The site on this target, a TNase-like domain-containing protein from a Geminicoccaceae bacterium, posed a problem of mixed chemistry. Hydrophobic methionine and leucine side chains lay among acidic loops, basic residues and stretches of strand, so a binder had to cover nonpolar surface without leaving buried polar groups unpaired.

Target sequence: MFAGLPVGRPAAGGGRRIVAVGEGLSLIGDDGSTMRLAHVEFVRRKTGGRWLPVDGRLRDWIARRVIGLPAGSGESFDRGGRLLVDPLLASGRSIALELVEAGHAVFRPDLGTAPDPRRMLDAEERARRASLGVWAGGMAGPVDQGMASHLIGYYGLVTGRILHSAEARYYLYVNFGDRWSEDFTLRVPKDDINPLRRAGLDLMLLEGQTVRVRGWVFEENGPMIEIRHRHAVEVLG

Starting nanobody (VHH): DVQLQASGGGSVQAGGSLRLSCVASQNLDDFQLLGWYRQVPGSQRERVALINSTGSSYAGSVEGRFTISRDNAKNSIYLQMNNLKPEDSAVYYCRAKNWVSYWGQGTQVTVSS

Computed backbone of the complex, before any changes:
């Protein structure tokens, strides 16, 4: 608890400076706080049933760019209570945008509020089309929904045509195959349905369309992604 | 036991208009999604338009030409089809669903050049 939450309210002006990048790609401030990079998720490799550590070259790449810089203003926290930050680099661009454009990370729209989600998506698409970084290996997808089980345990991209959707007691479910207990599914928590509609995403009205979705793929009656953010779903047609 | 009765099909010249109607045997608010689909012989049914309590959506091929609407007092959904093209010729089916789908019997639309 205390390690993941700052004592009192976070500083609005982002007064702390970054002095180190940790093994898990956390940012360490000059006040000793541990912060997390906003707007991105890093792809970790799984070999023999275990997760491999983050590549030290990526940690060094980040450190060379952010050490000595202000952490920036963070106003939201991850589920572990760590302050989310997106430092501005000397170029004037955020580290999150640089990471995505270089193919070092996947855009994660529910990790803090990105000021320009479209720019992040466009930068990611360029990296993906150029097979940069994580996109060369295919560990984050995109995969067809029929192969979504290969992404269980990863933050990844799944593409498919929406076949069916239905609102149940606690969730809206969106199915991509006829075998609802085995095939790829999206779910939306009940309390997020109307906020997503107001943000321009009504998954029930997308029935019959092909979408690309992003999120943590987990196992619940087949591979599943939970959608909480408008930009986790891209309509492809 | 849900019944859907589709009507309003017919023959029309290209550029013309038709309005399809579909009457449900119960209140439209019992369903989570309502819509119109169409089918040409030898092909699967394809989505034309969907509507729920908050909005509507359309297939790209009909957007701007077709309008889906509903009238809860009459338990009816409608499809206004304007600027019809020969490729719009099909059997049109209405659909109402919650956990399962219920389908109308279809109404033929034929658009001649």
């Amino acid at each position: 608890m205390f390690a993941g939450l700052p004592v009192g309210r976070p500083a609005a002006g982002g007064g702390r400076r970054i002095v180190a990048v940790g093994e898990g790609l956390s940012l360490i401030g000059d006040d000793g706080s541990t912060m997390r990079l906003a707007h991105v998720e890093f792809v970790r490799r799984k070999t023999g049933g275990r997760w491999l550590p983050v590549d030290g070259r990526l940690r060094d790449w980040i450190a060379r760019r952010v050490i000595g810089l202000p952490a920036g203003s963070g106003e939201s926290f991850d589920r572990g209570g760590r302050l989310l930050v997106d430092p501005l680099l000397a170029s004037g661009r955020s580290i999150a945008l640089e990471l995505v454009e270089a193919g070092h990370a996947v855009f994660r729209p529910d990790l803090g509020t990105a000021p320009d989600p479209r720019r992040m998506l466009d930068a990611e698409e360029r990296a993906r089309r150029a097979s940069l970084g994580v996109w060369a290996g295919g560990m984050a997808g995109p995969v067809d929904q029929g192969m979504a089980s290969h992404l269980i345990g990863y933050y990844g991209l799944v593409t498919g045509r929406i076949l069916h959707s239905a609102e149940a007691r606690y969730y809206l479910y969106v199915n991509f195959g006829d075998r609802w207990s085995e095939d790829f599914t999206l779910r939306v928590p009940k309390d997020d349905i109307n906020p997503l509609r107001r943000a321009g995403l009504d998954l029930m009205l997308l029935e019959g369309q092909t979408v690309r979705v992003r999120g943590w793929v987990f196992e619940e009656n087949g591979p599943m992604i939970e959608i909480r953010h408008r930009h986790a779903v891209e309509v492809l047609g | 036991d849900v019944q859907l009765q589709a009507s309003g099909g017919g023959s029309v010249q290209a550029g013309g208009s038709l309005r399809l109607s579909c009457v449900a045997s119960q209140n439209l608010d019992d369903f989570q999604l309502l819509g119109w689909y169409r089918q040409v012989p030898g092909s699967q049914r394809e989505r034309v338009a969907l509507i729920n309590s908050t909005g509507s959506s359309y297939a790209g091929s009909v957007e701007g030409r077709f309008t889906i609407s509903r009238d809860n007092a009459k338990n009816s959904i409608y499809l206004q089809m304007n600027n019809l093209k020969p490729e719009d010729s099909a059997v049109y089916y209405c659909r109402a669903k919650n956990w399962v789908s219920y389908w109308g019997q279809g109404t033929q639309v034929t658009v001649s050049s």

All structures and binding outcomes described here were computed rather than measured. Residues are numbered sequentially along each chain, not by an antibody scheme. Each variant was made from the best design so far, called the incumbent.

## Variant 1: S101D

The binder's Ser101, in CDR3, had no stable contact with the target. With aspartate there, the nanobody was predicted to bind far worse, and no reliable complex emerged. With no contact to lose, the likelier cause was the negative charge added near a site that already carried several acids.

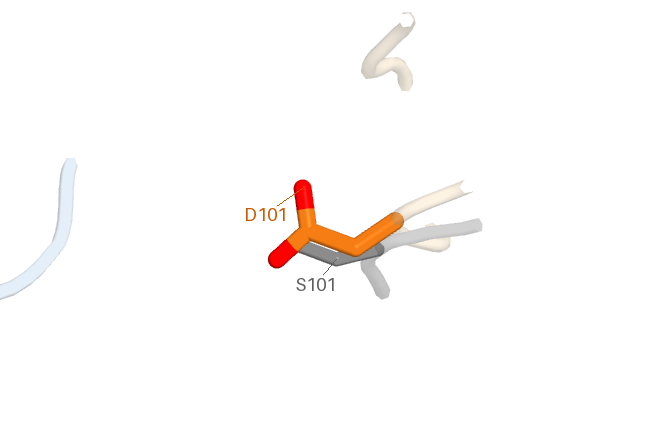
S101D, with no target residue near enough to draw; close-ups show the old side chain in gray, the new one in orange and target residues in blue. Throughout, dashed lines are the polar contacts of just the one model drawn; only those that persist from model to model count as bonds in the text.

## Variant 2: L50R and T54Q

In CDR2, Leu50 rested against the target's Leu205, while Thr54 touched target Arg197 and hydrogen-bonded to Asp202. Changing both was predicted to diminish binding sharply. The binding mode became uncertain; a charge placed against leucine may have hurt, but neither change was tested alone.

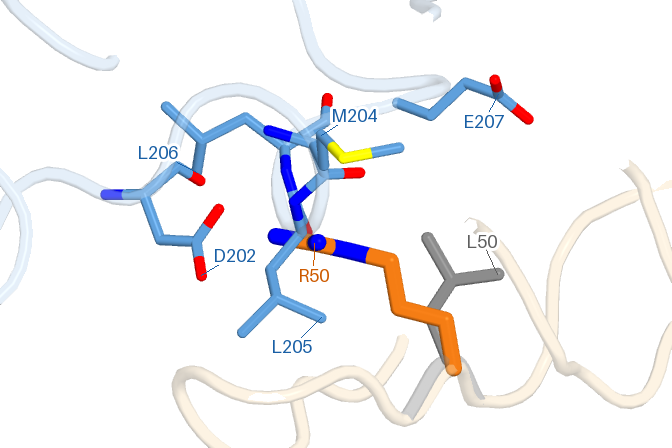
L50R, overlaid on the incumbent's pose, with target Asp202, Met204, Leu205 and Glu207.

## Variant 3: L50I

Here the binder's Leu50, on target Leu205, became its isomer isoleucine. This variant was predicted to bind worse. Ile50 still met Leu205, but the binder's Arg47 no longer lay against target Gln209, and its Lys97 lost a salt bridge to target Glu207. Branching closer to the backbone may have shifted the fit.

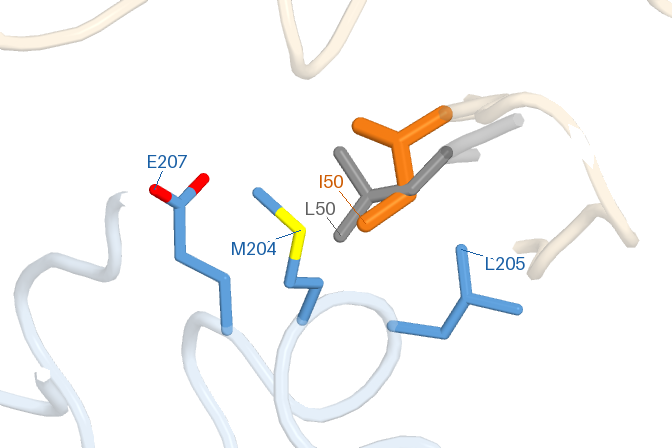
L50I beside target Met204, Leu205 and Glu207.

## Variant 4: L33T and G55Y

Leu33 in CDR1 lay against the target's Met204, and Gly55 in CDR2 only grazed its Leu205. Together the changes were predicted to diminish binding greatly, leaving no dependable pose. Threonine may have covered the methionine poorly, or tyrosine may have crowded the CDR2 turn.

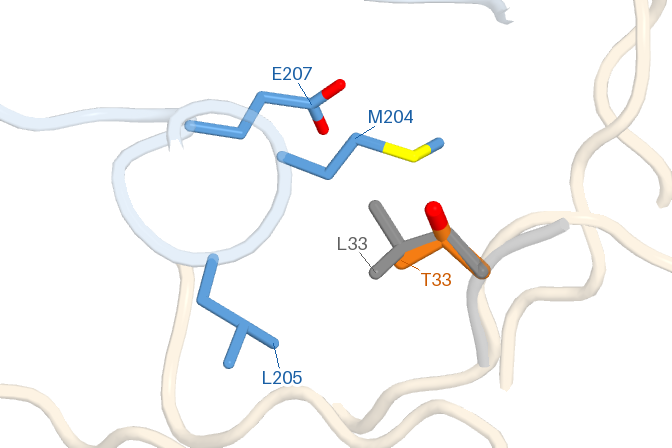
L33T, overlaid on the incumbent's pose, with target Met204, Leu205 and Glu207.

## Variant 5: W99K

Trp99 in CDR3 covered the target's Ala166 and Ala168. The lysine variant was predicted to bind much worse and could not be placed with confidence. Small alanines offer a shallow nonpolar surface, which probably suited a broad ring better than a flexible, charged chain.

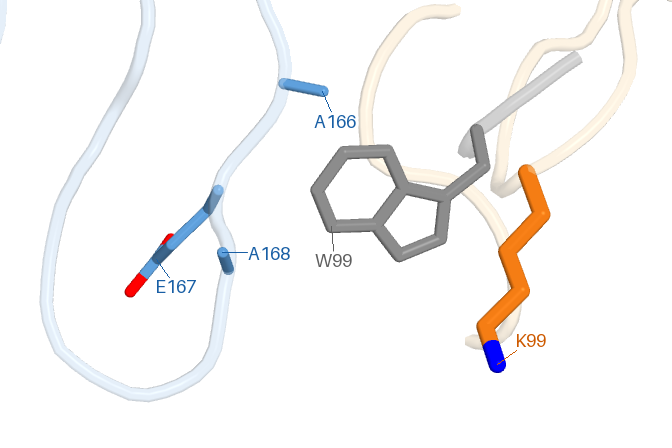
W99K, overlaid on the incumbent's pose, with target Ala166, Glu167 and Ala168.

## Variant 6: L50A and R95F

These changes replaced the binder's Leu50, on target Leu205, and CDR3's Arg95, which formed a salt bridge with target Glu207. Predicted binding was far worse, with no convincing complex. Alanine has little reach and phenylalanine cannot pair with a charge, so either could have been responsible.

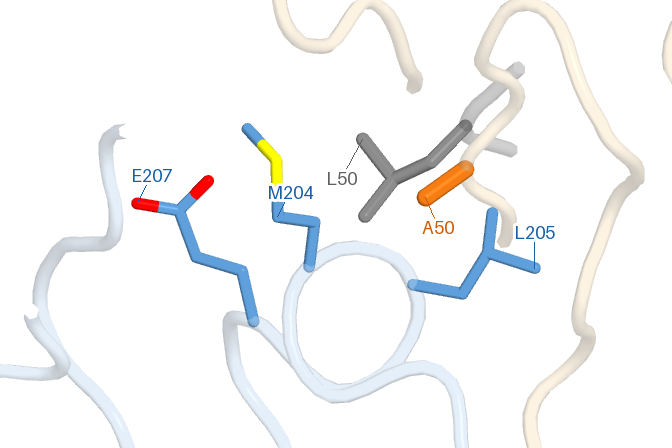
L50A near target Met204, Leu205 and Glu207.

## Variant 7: S57L

Ser57 in CDR2 sat against the target's Leu205 and hydrogen-bonded to its backbone. Leucine in its place was predicted to diminish binding severely. No trustworthy pose remained, plausibly because a bulky side chain without a hydroxyl could not approach that backbone in the same way.

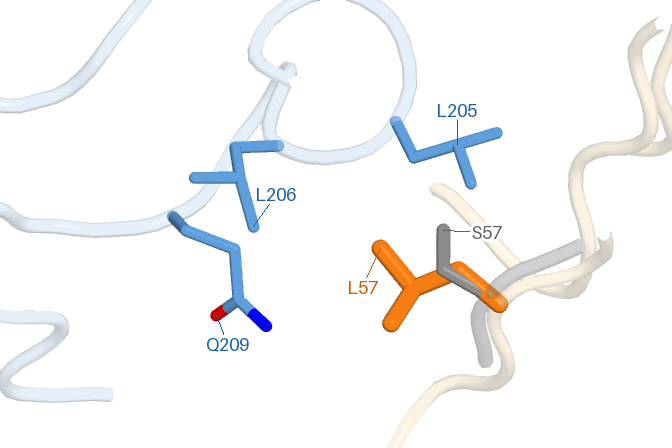
S57L with target Leu205, Leu206 and Gln209.

## Variant 8: I51V

Ile51 in CDR2 only brushed the target's Leu205. Shortening it to valine left predicted binding about the same, and the incumbent stayed. Val51 made the same glancing contact, suggesting that the missing methyl group contributed little to the interface.

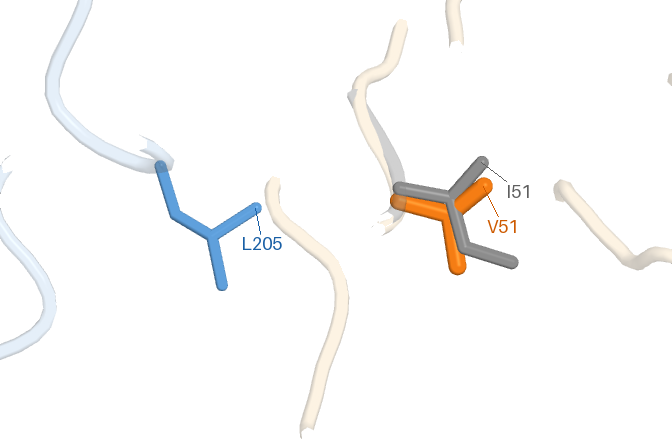
I51V near target Leu205.

## Variant 9: L50H and N52E

The binder's Leu50 and Asn52 both leaned on target Leu205, and Asn52 also hydrogen-bonded to target Asp202. The double variant was predicted to bind far worse. Its placement was unresolved, but histidine may have been too polar for the leucine, and glutamate may have repelled Asp202.

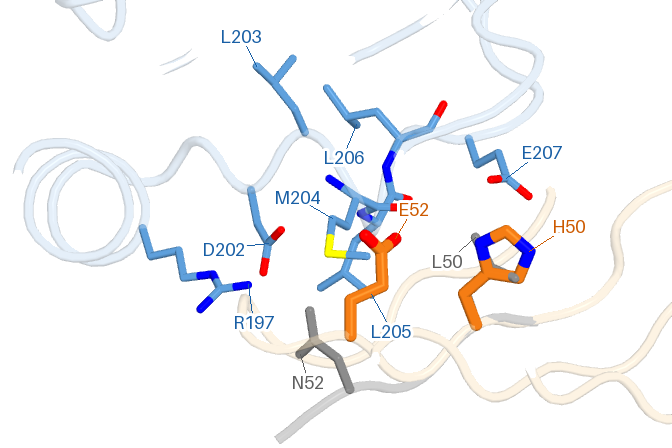
N52E and L50H, overlaid on the incumbent's pose, with target Arg197, Asp202, Met204, Leu205 and Glu207.

## Variant 10: V100G

Val100 in CDR3 made no persistent contact with the target. Changing it to glycine was predicted to diminish binding. Gly100 made none either, so the contacts did not explain the result; a more flexible loop beside Trp99 was one possibility.

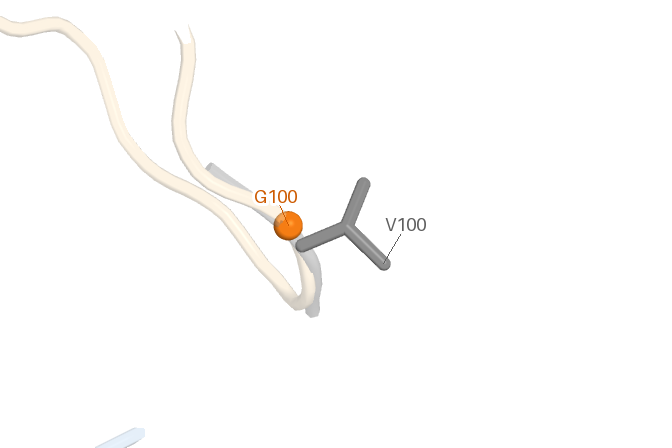
V100G, with no target residue close enough to show.

## Variant 11: T54E and K97T

The binder's Thr54 contacted target Arg197 and Asp202, while Lys97 in CDR3 hydrogen-bonded to the backbone of target Ser165 and paired with Glu207. This variant was predicted to bind much worse and had no reliable pose. Glutamate beside Asp202 could have been repulsive, although its effect could not be separated from that of K97T.

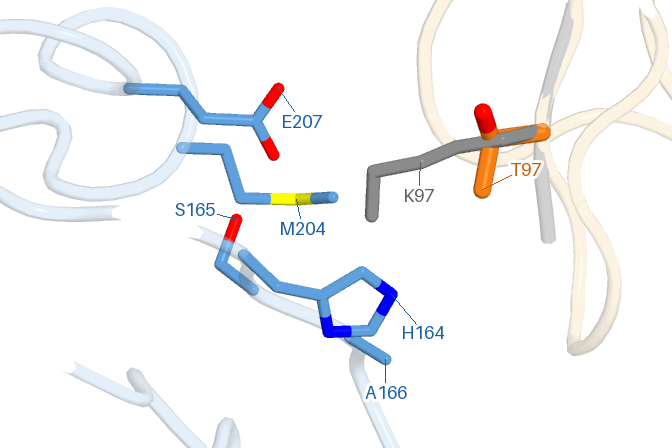
K97T, overlaid on the incumbent's pose, with target His164, Ser165, Ala166, Met204 and Glu207.

## Variant 12: W99G and V100G

Glycines replaced the binder's Trp99, which lay over target Ala166 and Ala168, and Val100, which had no lasting partner. The pair was predicted to diminish binding heavily, and no clear binding mode survived. Losing the ring and loosening CDR3 probably both contributed, given the earlier single changes.

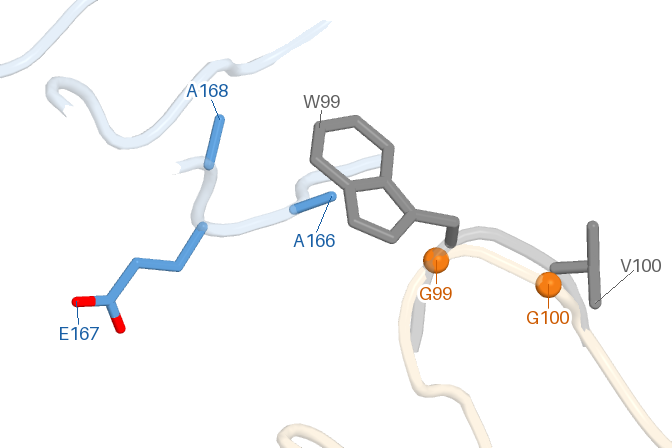
W99G and V100G, overlaid on the incumbent's pose, with target Ala166, Glu167 and Ala168.

## Variant 13: K97S

In the starting design, still the incumbent, Lys97 engaged the target's Ser165 backbone and Glu207. With serine there, the nanobody was predicted to bind better, and it became the incumbent.

Ser97 only grazed target His164, but the backbone of the binder's Asn98 gained a hydrogen bond to that residue, and framework Arg47 gained one to target Gln209. The binder's Ser57 lost its packing against target Leu205. A smaller side chain may have let CDR3 settle against the strand, while Arg95 still supplied a charge for Glu207.

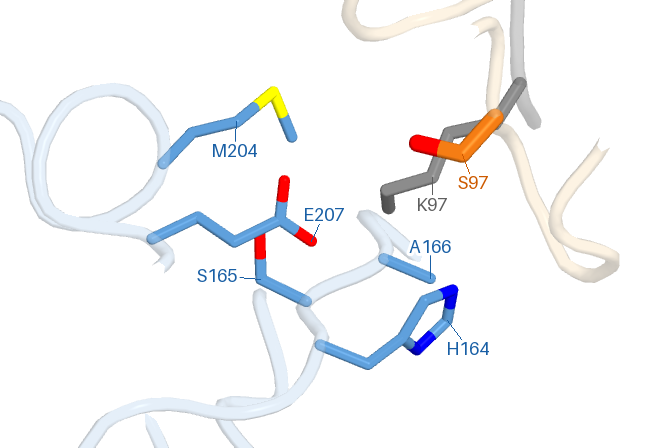
K97S with target His164, Ser165, Ala166, Met204 and Glu207.

## Variant 14: N52S and R95K

The binder's Asn52 hydrogen-bonded to target Asp202 and touched Leu205, while its Arg95 lay against target Glu207 in a salt bridge. The two changes were predicted to boost binding and were carried forward with K97S.

Lys95 kept the salt bridge, Ser52 merely brushed target Met204 and Leu205, and the binder's Ser101 gained a hydrogen bond to target His164. Slimmer side chains may have eased the fit, though neither change could be credited alone.

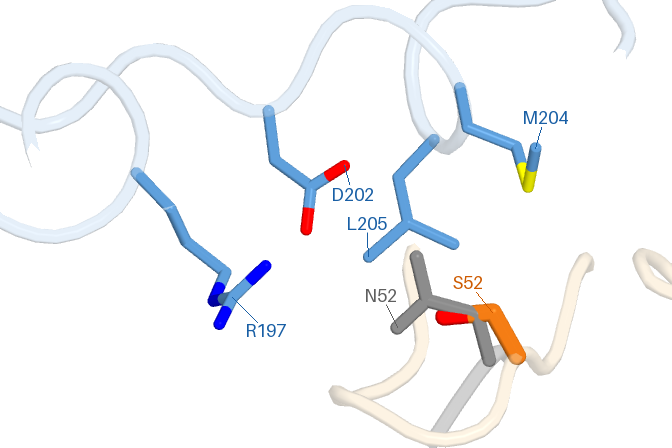
N52S with target Arg197, Asp202, Met204 and Leu205.

## Variant 15: S56W and S101R

Ser56 in CDR2 scarcely reached the target's Leu205, and Ser101 in CDR3 hydrogen-bonded to its His164. This variant was predicted to bind better than the incumbent and replaced it.

Arg101 lay along target Leu163 and His164 and formed a salt bridge with Asp178, whereas Trp56 remained marginal. Arginine therefore seemed the likelier contributor, consistent with the poor prediction for aspartate at that position, but it was never tested alone.

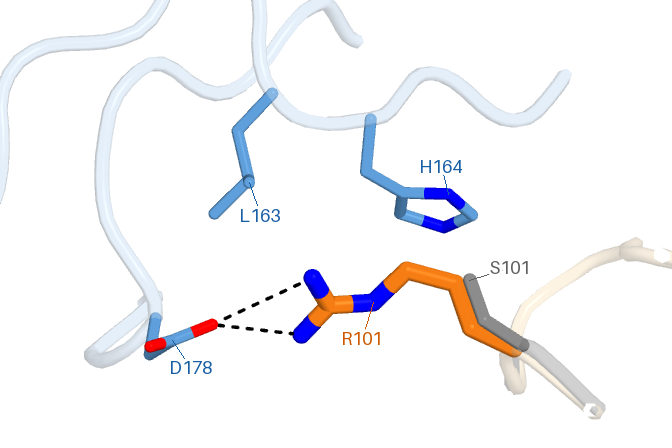
S101R with target Leu163, His164 and Asp178.

## What the predictions favored

The best design was variant 15, carrying N52S, S56W, R95K, K97S and S101R. It was predicted to bind far better than the start, with a confidently modelled interface.

Final sequence: DVQLQASGGGSVQAGGSLRLSCVASQNLDDFQLLGWYRQVPGSQRERVALISSTGWSYAGSVEGRFTISRDNAKNSIYLQMNNLKPEDSAVYYCKASNWVRYWGQGTQVTVSS

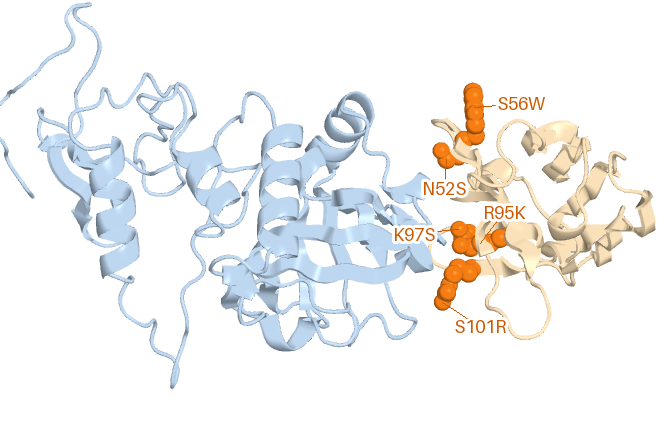
The final complex, with the target in pale blue, the binder in pale orange and side chains that differ from the start as orange spheres.

The predictions favored nonpolar cover from the binder's Leu33 and Leu50 over target Met204 and Leu205, and a broad ring at position 99 over target Ala166, Ala168 and Tyr173. They also favored positive side chains at binder positions 95 and 101, facing target Glu207 and Asp178, and small hydroxyl-bearing ones at 54, 57 and 97. Hydrogen bonds completed the modelled interface: binder Gln32 to the target's Glu167 backbone, framework Tyr37 and Arg47 to target Glu207, and the CDR3 backbone to target His164.

Single changes argued against an acid at binder position 101, lysine at 99, leucine at 57, glycine at 100 and even isoleucine at 50. Less certainly, paired changes argued against acids at 52 or 54, near the target's Asp202.